# Nanobody mutations against a helix-turn-helix type 11 domain-containing protein

Target, helix-turn-helix type 11 domain-containing protein (Terrabacteria group): MDGGEDAQGANDDISKCNNCTLDCTLEELTLLRLLVSEPTMTQKQLAEALGVSERTVKTRTVDLQTRQLLHREGGRRNGRWVVPSVVQDELGVAG

Starting nanobody, numbered sequentially along the chain: QVQLVESGGGLVQAGGSLRLSCAASGSIDSVLLNGWYRQAPGKQRELVAVIFSNGTTHYADSVEGRSTISSDNAKNTVYLQLSSLKPEDTAVYYCNAVMRYEYNGYEIDFYWGQGTQVTVSS

Predicted structure:
């Protein structure tokens, strides 16, 4: 029914990229879920938990921060990771 | 101390199915997540599926719709059911666990199994 797609075209007026917070790889989703539970995990701990190098974790956390899915609060020594509440809702981490 | 032992791998024809098991033994406390990873020859290890303590699951795109991760807490065992297997699924499959221990002053420990080989022939 091609006419149904044209009716759906009204939603395209608001931009089809509105759900960029859902464009996460499994690795990114897992990292975010871990940081919701354990916001003080270090890059080294994340690397061990995910079975990847610290460089890979660094790259992923920088990318997630650039995409505003993750940020860091506090000072250098006492900082913690924050996953914004809207991102947590999209991840389904209500628990 | 926790030990993870994978089983259920083997040789299977394309289109077939396997159920992988990850049995945990030892001092099991709060499990934050269990994961299944795989590593094909010459490739980096990749995450395939994950299950969190609240039962939530996520899958890699390459196996979504063809895999199910589940847990049996009574047996301390996590499963990965693979179906519609392809030659590209050939790899050593590893399970892991991320655990929090409250008695040790809030410790996060990581455990990995030794792996089980899955070989899918065409």

All structures and binding effects described here are computed, and confirming them would take experiments.

## Candidate 1

N96→D in CDR3 is predicted to bind far more weakly than the starting design, which remains the current lead. N96 hydrogen-bonds to the backbone of target A49, whereas aspartate only grazes that residue. The likely cost is exchanging an amide, which can donate a hydrogen bond, for a charged carboxylate, which cannot.

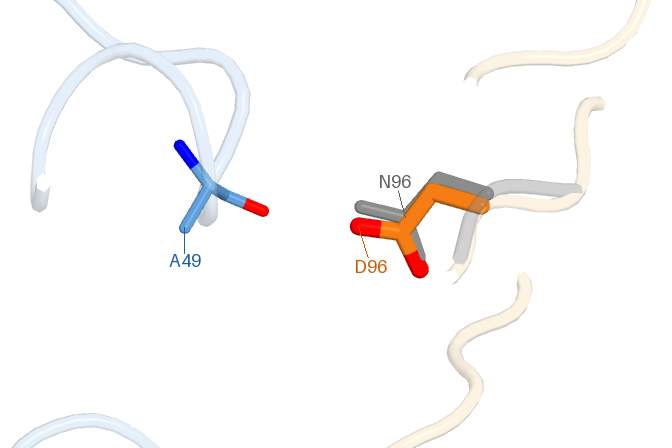
N96→D beside target A49, with the old side chain gray, the new one orange and the target blue. These views use one predicted model apiece and draw its polar contacts as dashes; the discussion ignores those that don't recur across predictions.

## Candidate 2

L32→V + Y59→P + Y106→W + F110→V ranks worse and is dropped. In CDR3, W106 loses the tyrosine's hydrogen bond and packing with target E38, and V110 keeps target E48 and A49 but no longer reaches M41 or Q45. Contacts at binder positions 32 and 59 are unchanged. Binder Y37 gains a hydrogen bond to the target A49 backbone and binder I108 picks up M41, evidently without compensating.

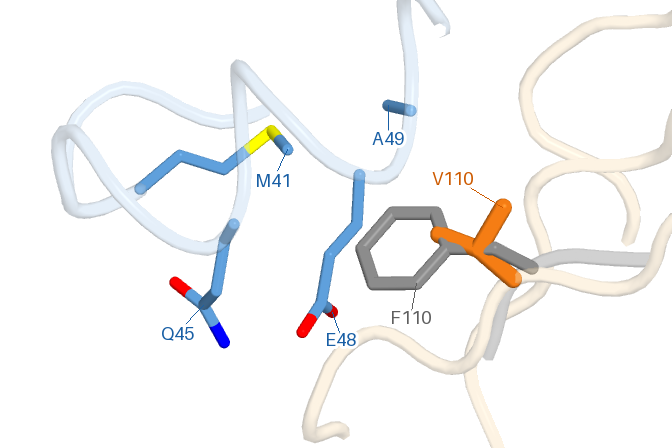
F110→V with target M41, Q45, E48 and A49.

## Candidate 3

Predicted affinity is much lower with V50→G + N54→D + Y59→R + Y106→R. D54 forms a salt bridge with target R33, R106 forms another with target E38, and G50 loses only light contact with target L26 and T30. These contacts do not explain the decline, though glycine may destabilize the strand leading into the CDR2 loop.

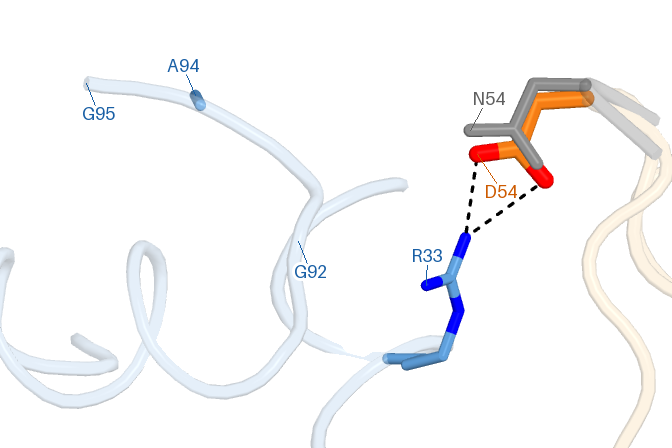
N54→D with target R33, G92, A94 and G95.

## Candidate 4

F52→L + T56→N + Y59→W + N96→Q also ranks far worse, and its complex cannot be modelled reliably. In the current lead, F52 lies against target T30 and R33, T56 against R33, and N96 bonds to the target A49 backbone. Removing the ring or lengthening the amide could spoil that fit.

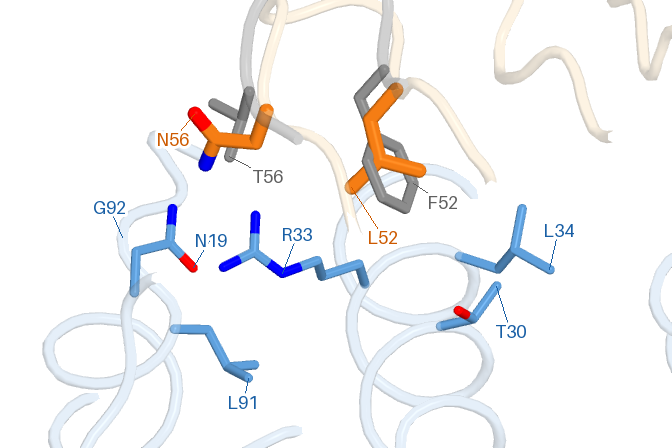
F52→L + T56→N near target T30, R33 and L34.

## Candidate 5

Y59→R alone leaves predicted affinity essentially unchanged and is not retained. Either side chain at this CDR2 position merely brushes target L26, so the arginine is unlikely to account for candidate 3 by itself.

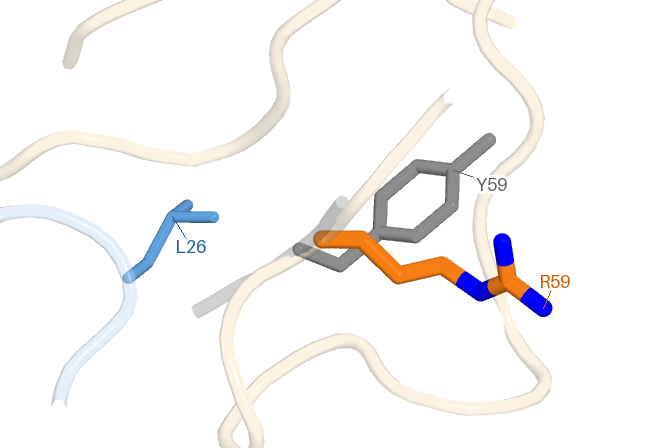
Y59→R beside target L26.

## Candidate 6

N54→D is predicted to boost binding, and this candidate becomes the current lead. The CDR2 hydrogen bond to target R33 becomes a salt bridge, and pairing opposite charges apparently outweighs the accompanying loss of binder Y106's contacts with target E38. The other mutations in candidate 3 presumably masked this benefit.

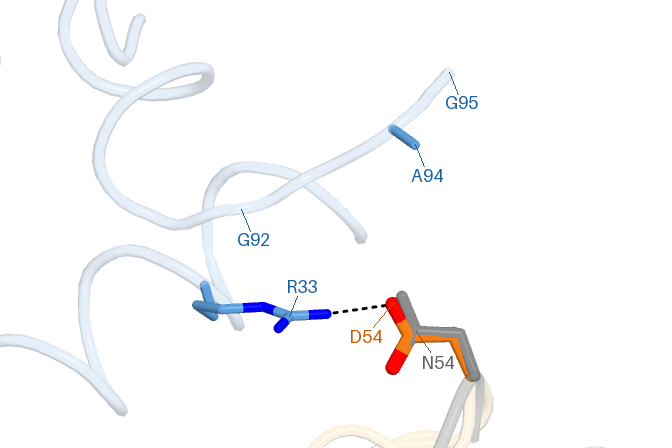
N54→D with target R33 and nearby G92, A94 and G95.

## Candidate 7

F52→W + T56→N + V98→Y + R100→Y is expected to be a far weaker binder than the new lead. No dependable binding geometry emerges. Larger rings may crowd the sites where F52 meets target L29, T30 and R33 and where V98 meets target L34 and A49. Tyrosine also cannot reproduce R100's salt bridge with target E38.

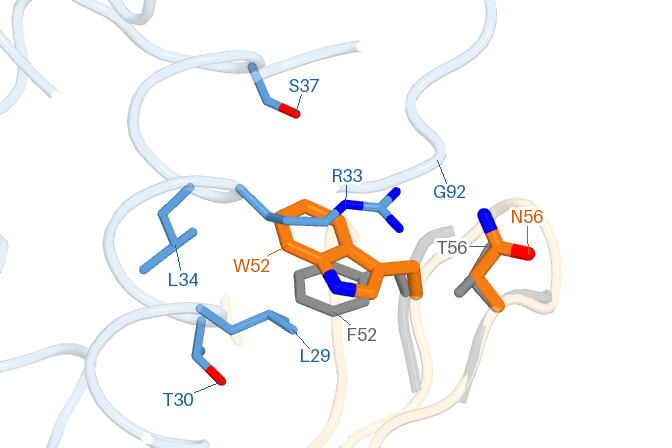
F52→W + T56→N superposed on the current lead's pose, near target L29, T30 and R33.

## Candidate 8

L33→Y + V98→I + I108→F + F110→H is predicted to diminish binding sharply. CDR1 residue 33 shifts from target L34 to T30. I98 keeps the valine's partners, while F108 extends to target M41 and Q45 as H110 withdraws from them. Framework Y37 and L47 lose their packing against target L50 and T30, respectively, suggesting that the added bulk changes how the nanobody sits.

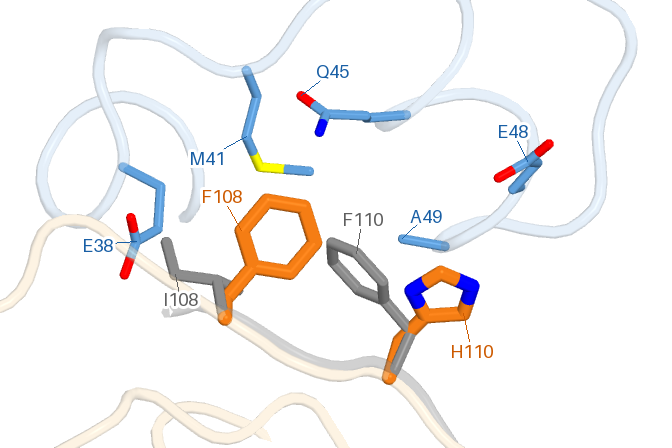
I108→F + F110→H with target E38, M41, Q45, E48 and A49, the old binder superposed on the new pose.

## Candidate 9

S53→G + H58→M + R100→K + F110→A ranks about level with the current lead, which stays. M58 spreads across target L26, L29 and T30, where histidine reached only L29, and K100 preserves the salt bridge with target E38. A110 gives up most of the phenylalanine's packing, and framework W112 loses its hydrogen bond to the target E48 backbone. Gains and losses may cancel.

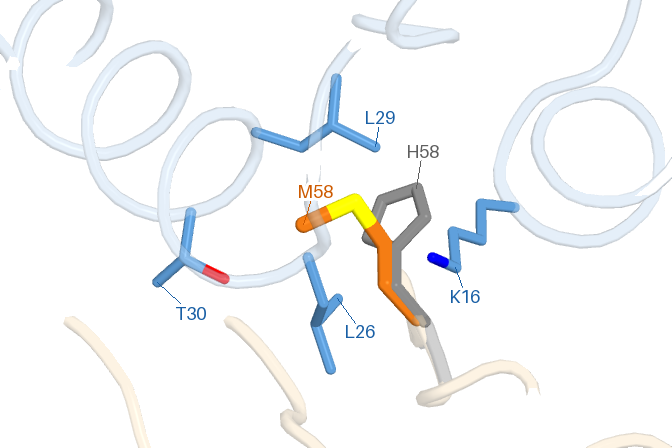
H58→M with target L26, L29 and T30, the old binder superposed on the new pose.

## Candidate 10

With L32→Y + V50→R + F52→L + H58→R, predicted affinity is far lower and the binding mode is uncertain. The mutations remove the F52 ring and introduce two positive charges near the largely uncharged target patch of L26, L29 and T30. Poor solvation and repulsion from target R33 are plausible causes.

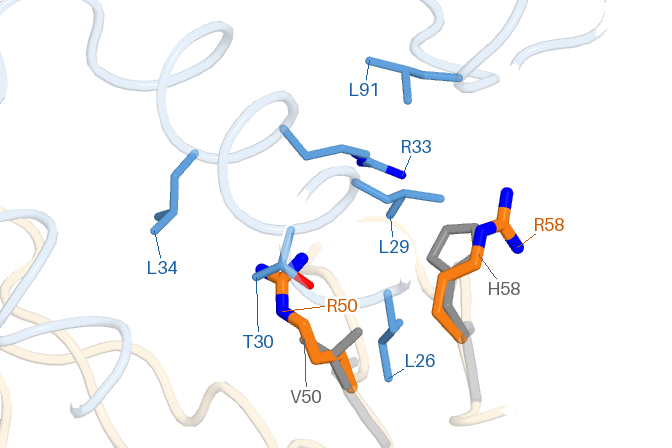
V50→R + H58→R superposed on the current lead's pose, near target L26, L29, T30 and R33.

## Candidate 11

L33→E + D54→H + Y59→H + R100→K ranks far worse, with no trustworthy model of the complex. Glutamate puts a charge where leucine met hydrophobic target L34, and histidine removes the acidic partner of target R33. Either could contribute.

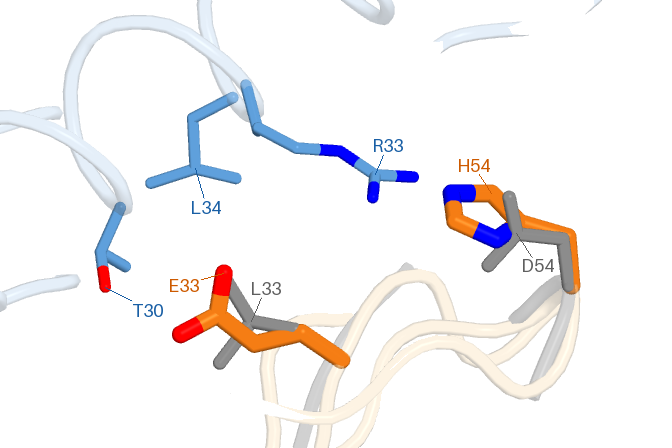
L33→E + D54→H superposed on the current lead's pose, near target T30, R33 and L34.

## Candidate 12

L33→A + H58→M + Y106→H + F110→A is predicted to bind more tightly and takes over as the current lead. The flexible, nonpolar M58 again covers target L26, L29 and T30. A110 sits against target E48 and A49, and binder I108 gains contact with target Q45. A33 only skims target L34, and residue 106 has no stable contact before or after. Candidate 9 shares M58 and A110 without improving, so the gain cannot be assigned to one mutation.

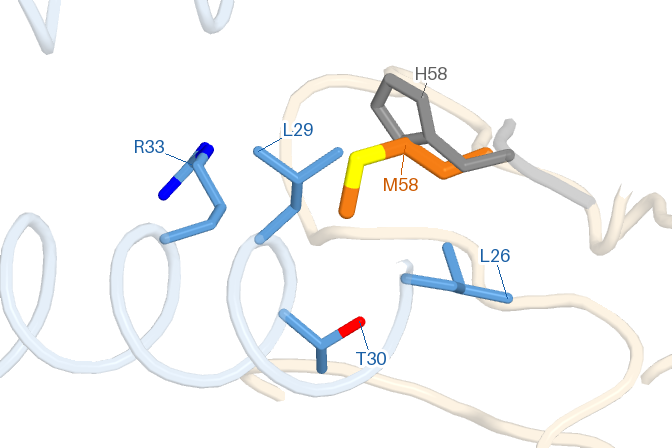
H58→M with target L26, L29, T30 and R33.

## Candidate 13

V50→W + F52→M + D54→E + T56→V is expected to be a weaker binder. W50 adds packing against target T30, L34 and L50, and V56 against target R33. However, M52 lacks the ring's contacts with T30 and L34, E54 loses the R33 salt bridge, and framework L47 leaves target E27. The new contacts seem not to repay these losses.

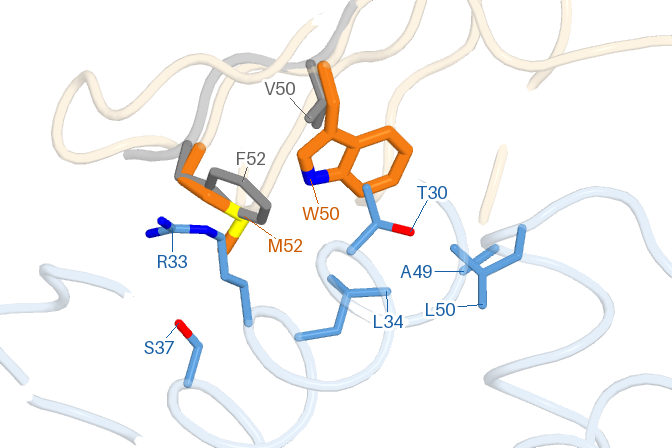
V50→W + F52→M with target T30, R33, L34 and L50.

## Candidate 14

R100→K makes no appreciable difference to predicted affinity, and arginine is kept. Both residues lie against target E38 and form a salt bridge with it, suggesting that either long, positive side chain suits this CDR3 position.

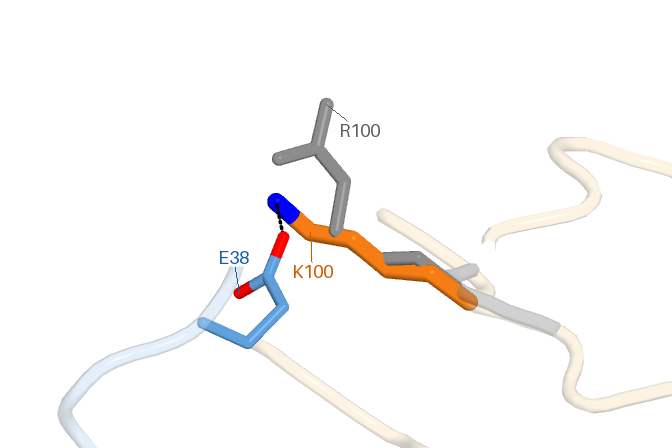
R100→K beside target E38.

## Candidate 15

Predicted affinity is much lower for L32→I + F52→Y + D54→E + R100→S. I32 still meets target E38, and this time E54 holds the salt bridge with target R33. Y52, however, loses target T30 and L34, and S100 offers E38 a hydrogen bond in place of a charge pair. These losses probably matter more than the hydrogen bond that binder H106 gains with E38.

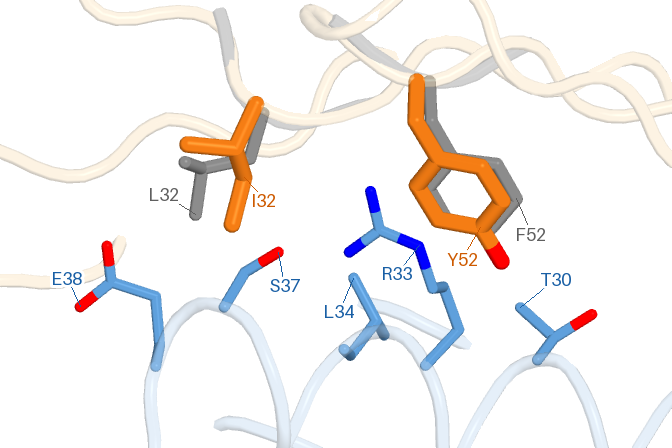
L32→I + F52→Y with target T30, R33, L34 and E38.

## Candidate 16

L32→F + D54→F + Y59→K + R100→G ranks far worse and cannot be placed on the target with confidence. It removes the binder's charged partners for both target R33 and E38, a likely reason, although the bulkier F32 beside E38 may also interfere.

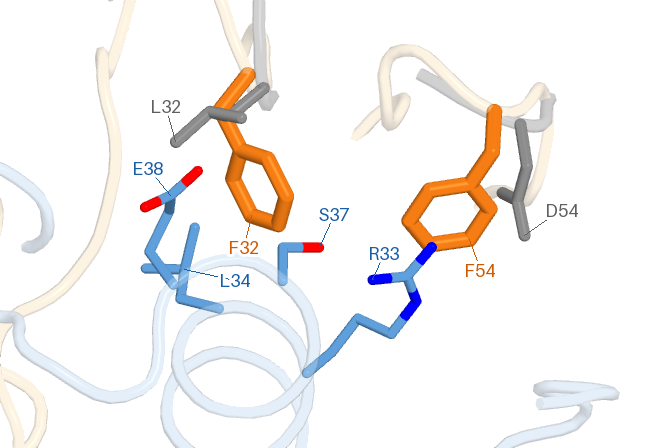
L32→F + D54→F superposed on the current lead's pose, near target R33, L34, S37 and E38.

## Candidate 17

S30→I + S53→G + T56→V + G105→P is expected to be a stronger binder and becomes the current lead. T56 only grazed target L91, whereas V56 rests against target R33, whose aliphatic stem suits a nonpolar neighbor. I30 and G53 make no lasting contact and P105 just reaches target E38, so any benefit from them may come through loop shape. Binder M58 and I108 lose target T30 and Q45, respectively. V56 also appears in candidate 13, and its own contribution is unresolved.

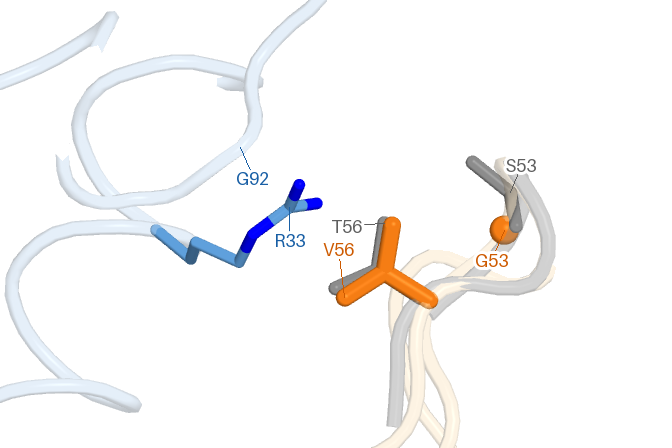
S53→G + T56→V with target R33 and G92, the old binder superposed on the new pose.

## Candidate 18

F52→D + M58→T + V98→L + R100→Y is predicted to bind far more weakly, and its orientation on the target is unresolved. It replaces the F52 ring over target T30 and R33, shortens the side chain covering target L26 and L29, enlarges the one beside target A49 and removes the positive partner of target E38. Several of these changes probably contribute.

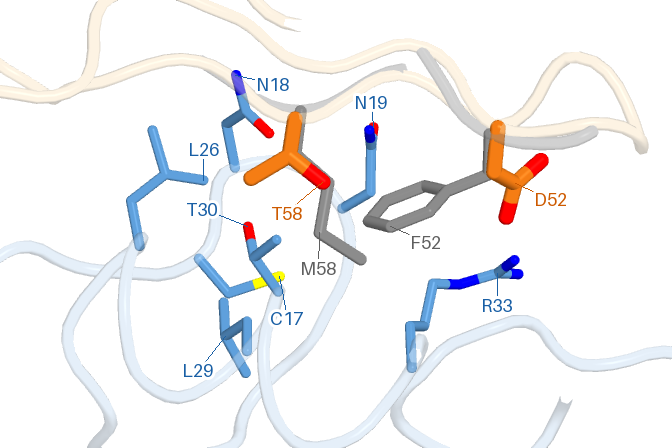
F52→D + M58→T superposed on the current lead's pose, near target L26, L29, T30 and R33.

## Final design and target preferences

Candidate 17, which carries forward the mutations of candidates 6 and 12, is the best design. It ranks far better than the start, and its interface is predicted with confidence.

Final nanobody: QVQLVESGGGLVQAGGSLRLSCAASGSIDIVLANGWYRQAPGKQRELVAVIFGDGVTMYADSVEGRSTISSDNAKNTVYLQLSSLKPEDTAVYYCNAVMRYEYNPHEIDAYWGQGTQVTVSS

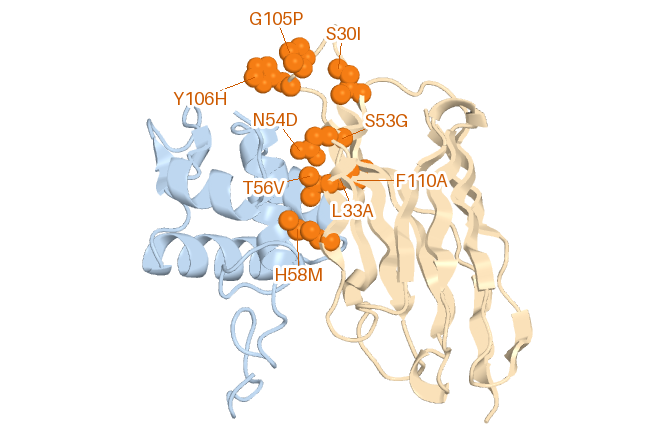
The final complex, with the target pale blue, the binder pale orange and side chains that differ from the start as orange spheres.

The predictions favor two charge pairs: aspartate at binder position 54 for target R33, and arginine or lysine at binder position 100 for target E38. They also favor a neutral amide at binder position 96, bonded to the target A49 backbone. Framework W112 and R45 add backbone hydrogen bonds to target E48 and G51, though neither was varied.

Around these polar contacts, the modelled interface relies on nonpolar packing. Binder F52 and V56 lie against target R33, while binder L47 and M58 cover the helix carrying target L26, L29 and T30. Binder L32 and I108 meet target E38, and binder V98 meets target A49. Alanine suffices at binder positions 33 and 110, and position 59 tolerates arginine as well as tyrosine.

The predictions argue against aspartate at binder position 96. With less certainty, because these mutations came only in groups, they also disfavor replacing F52, removing either charge pair, enlarging V98 and placing charges at binder positions 33, 50 or 58.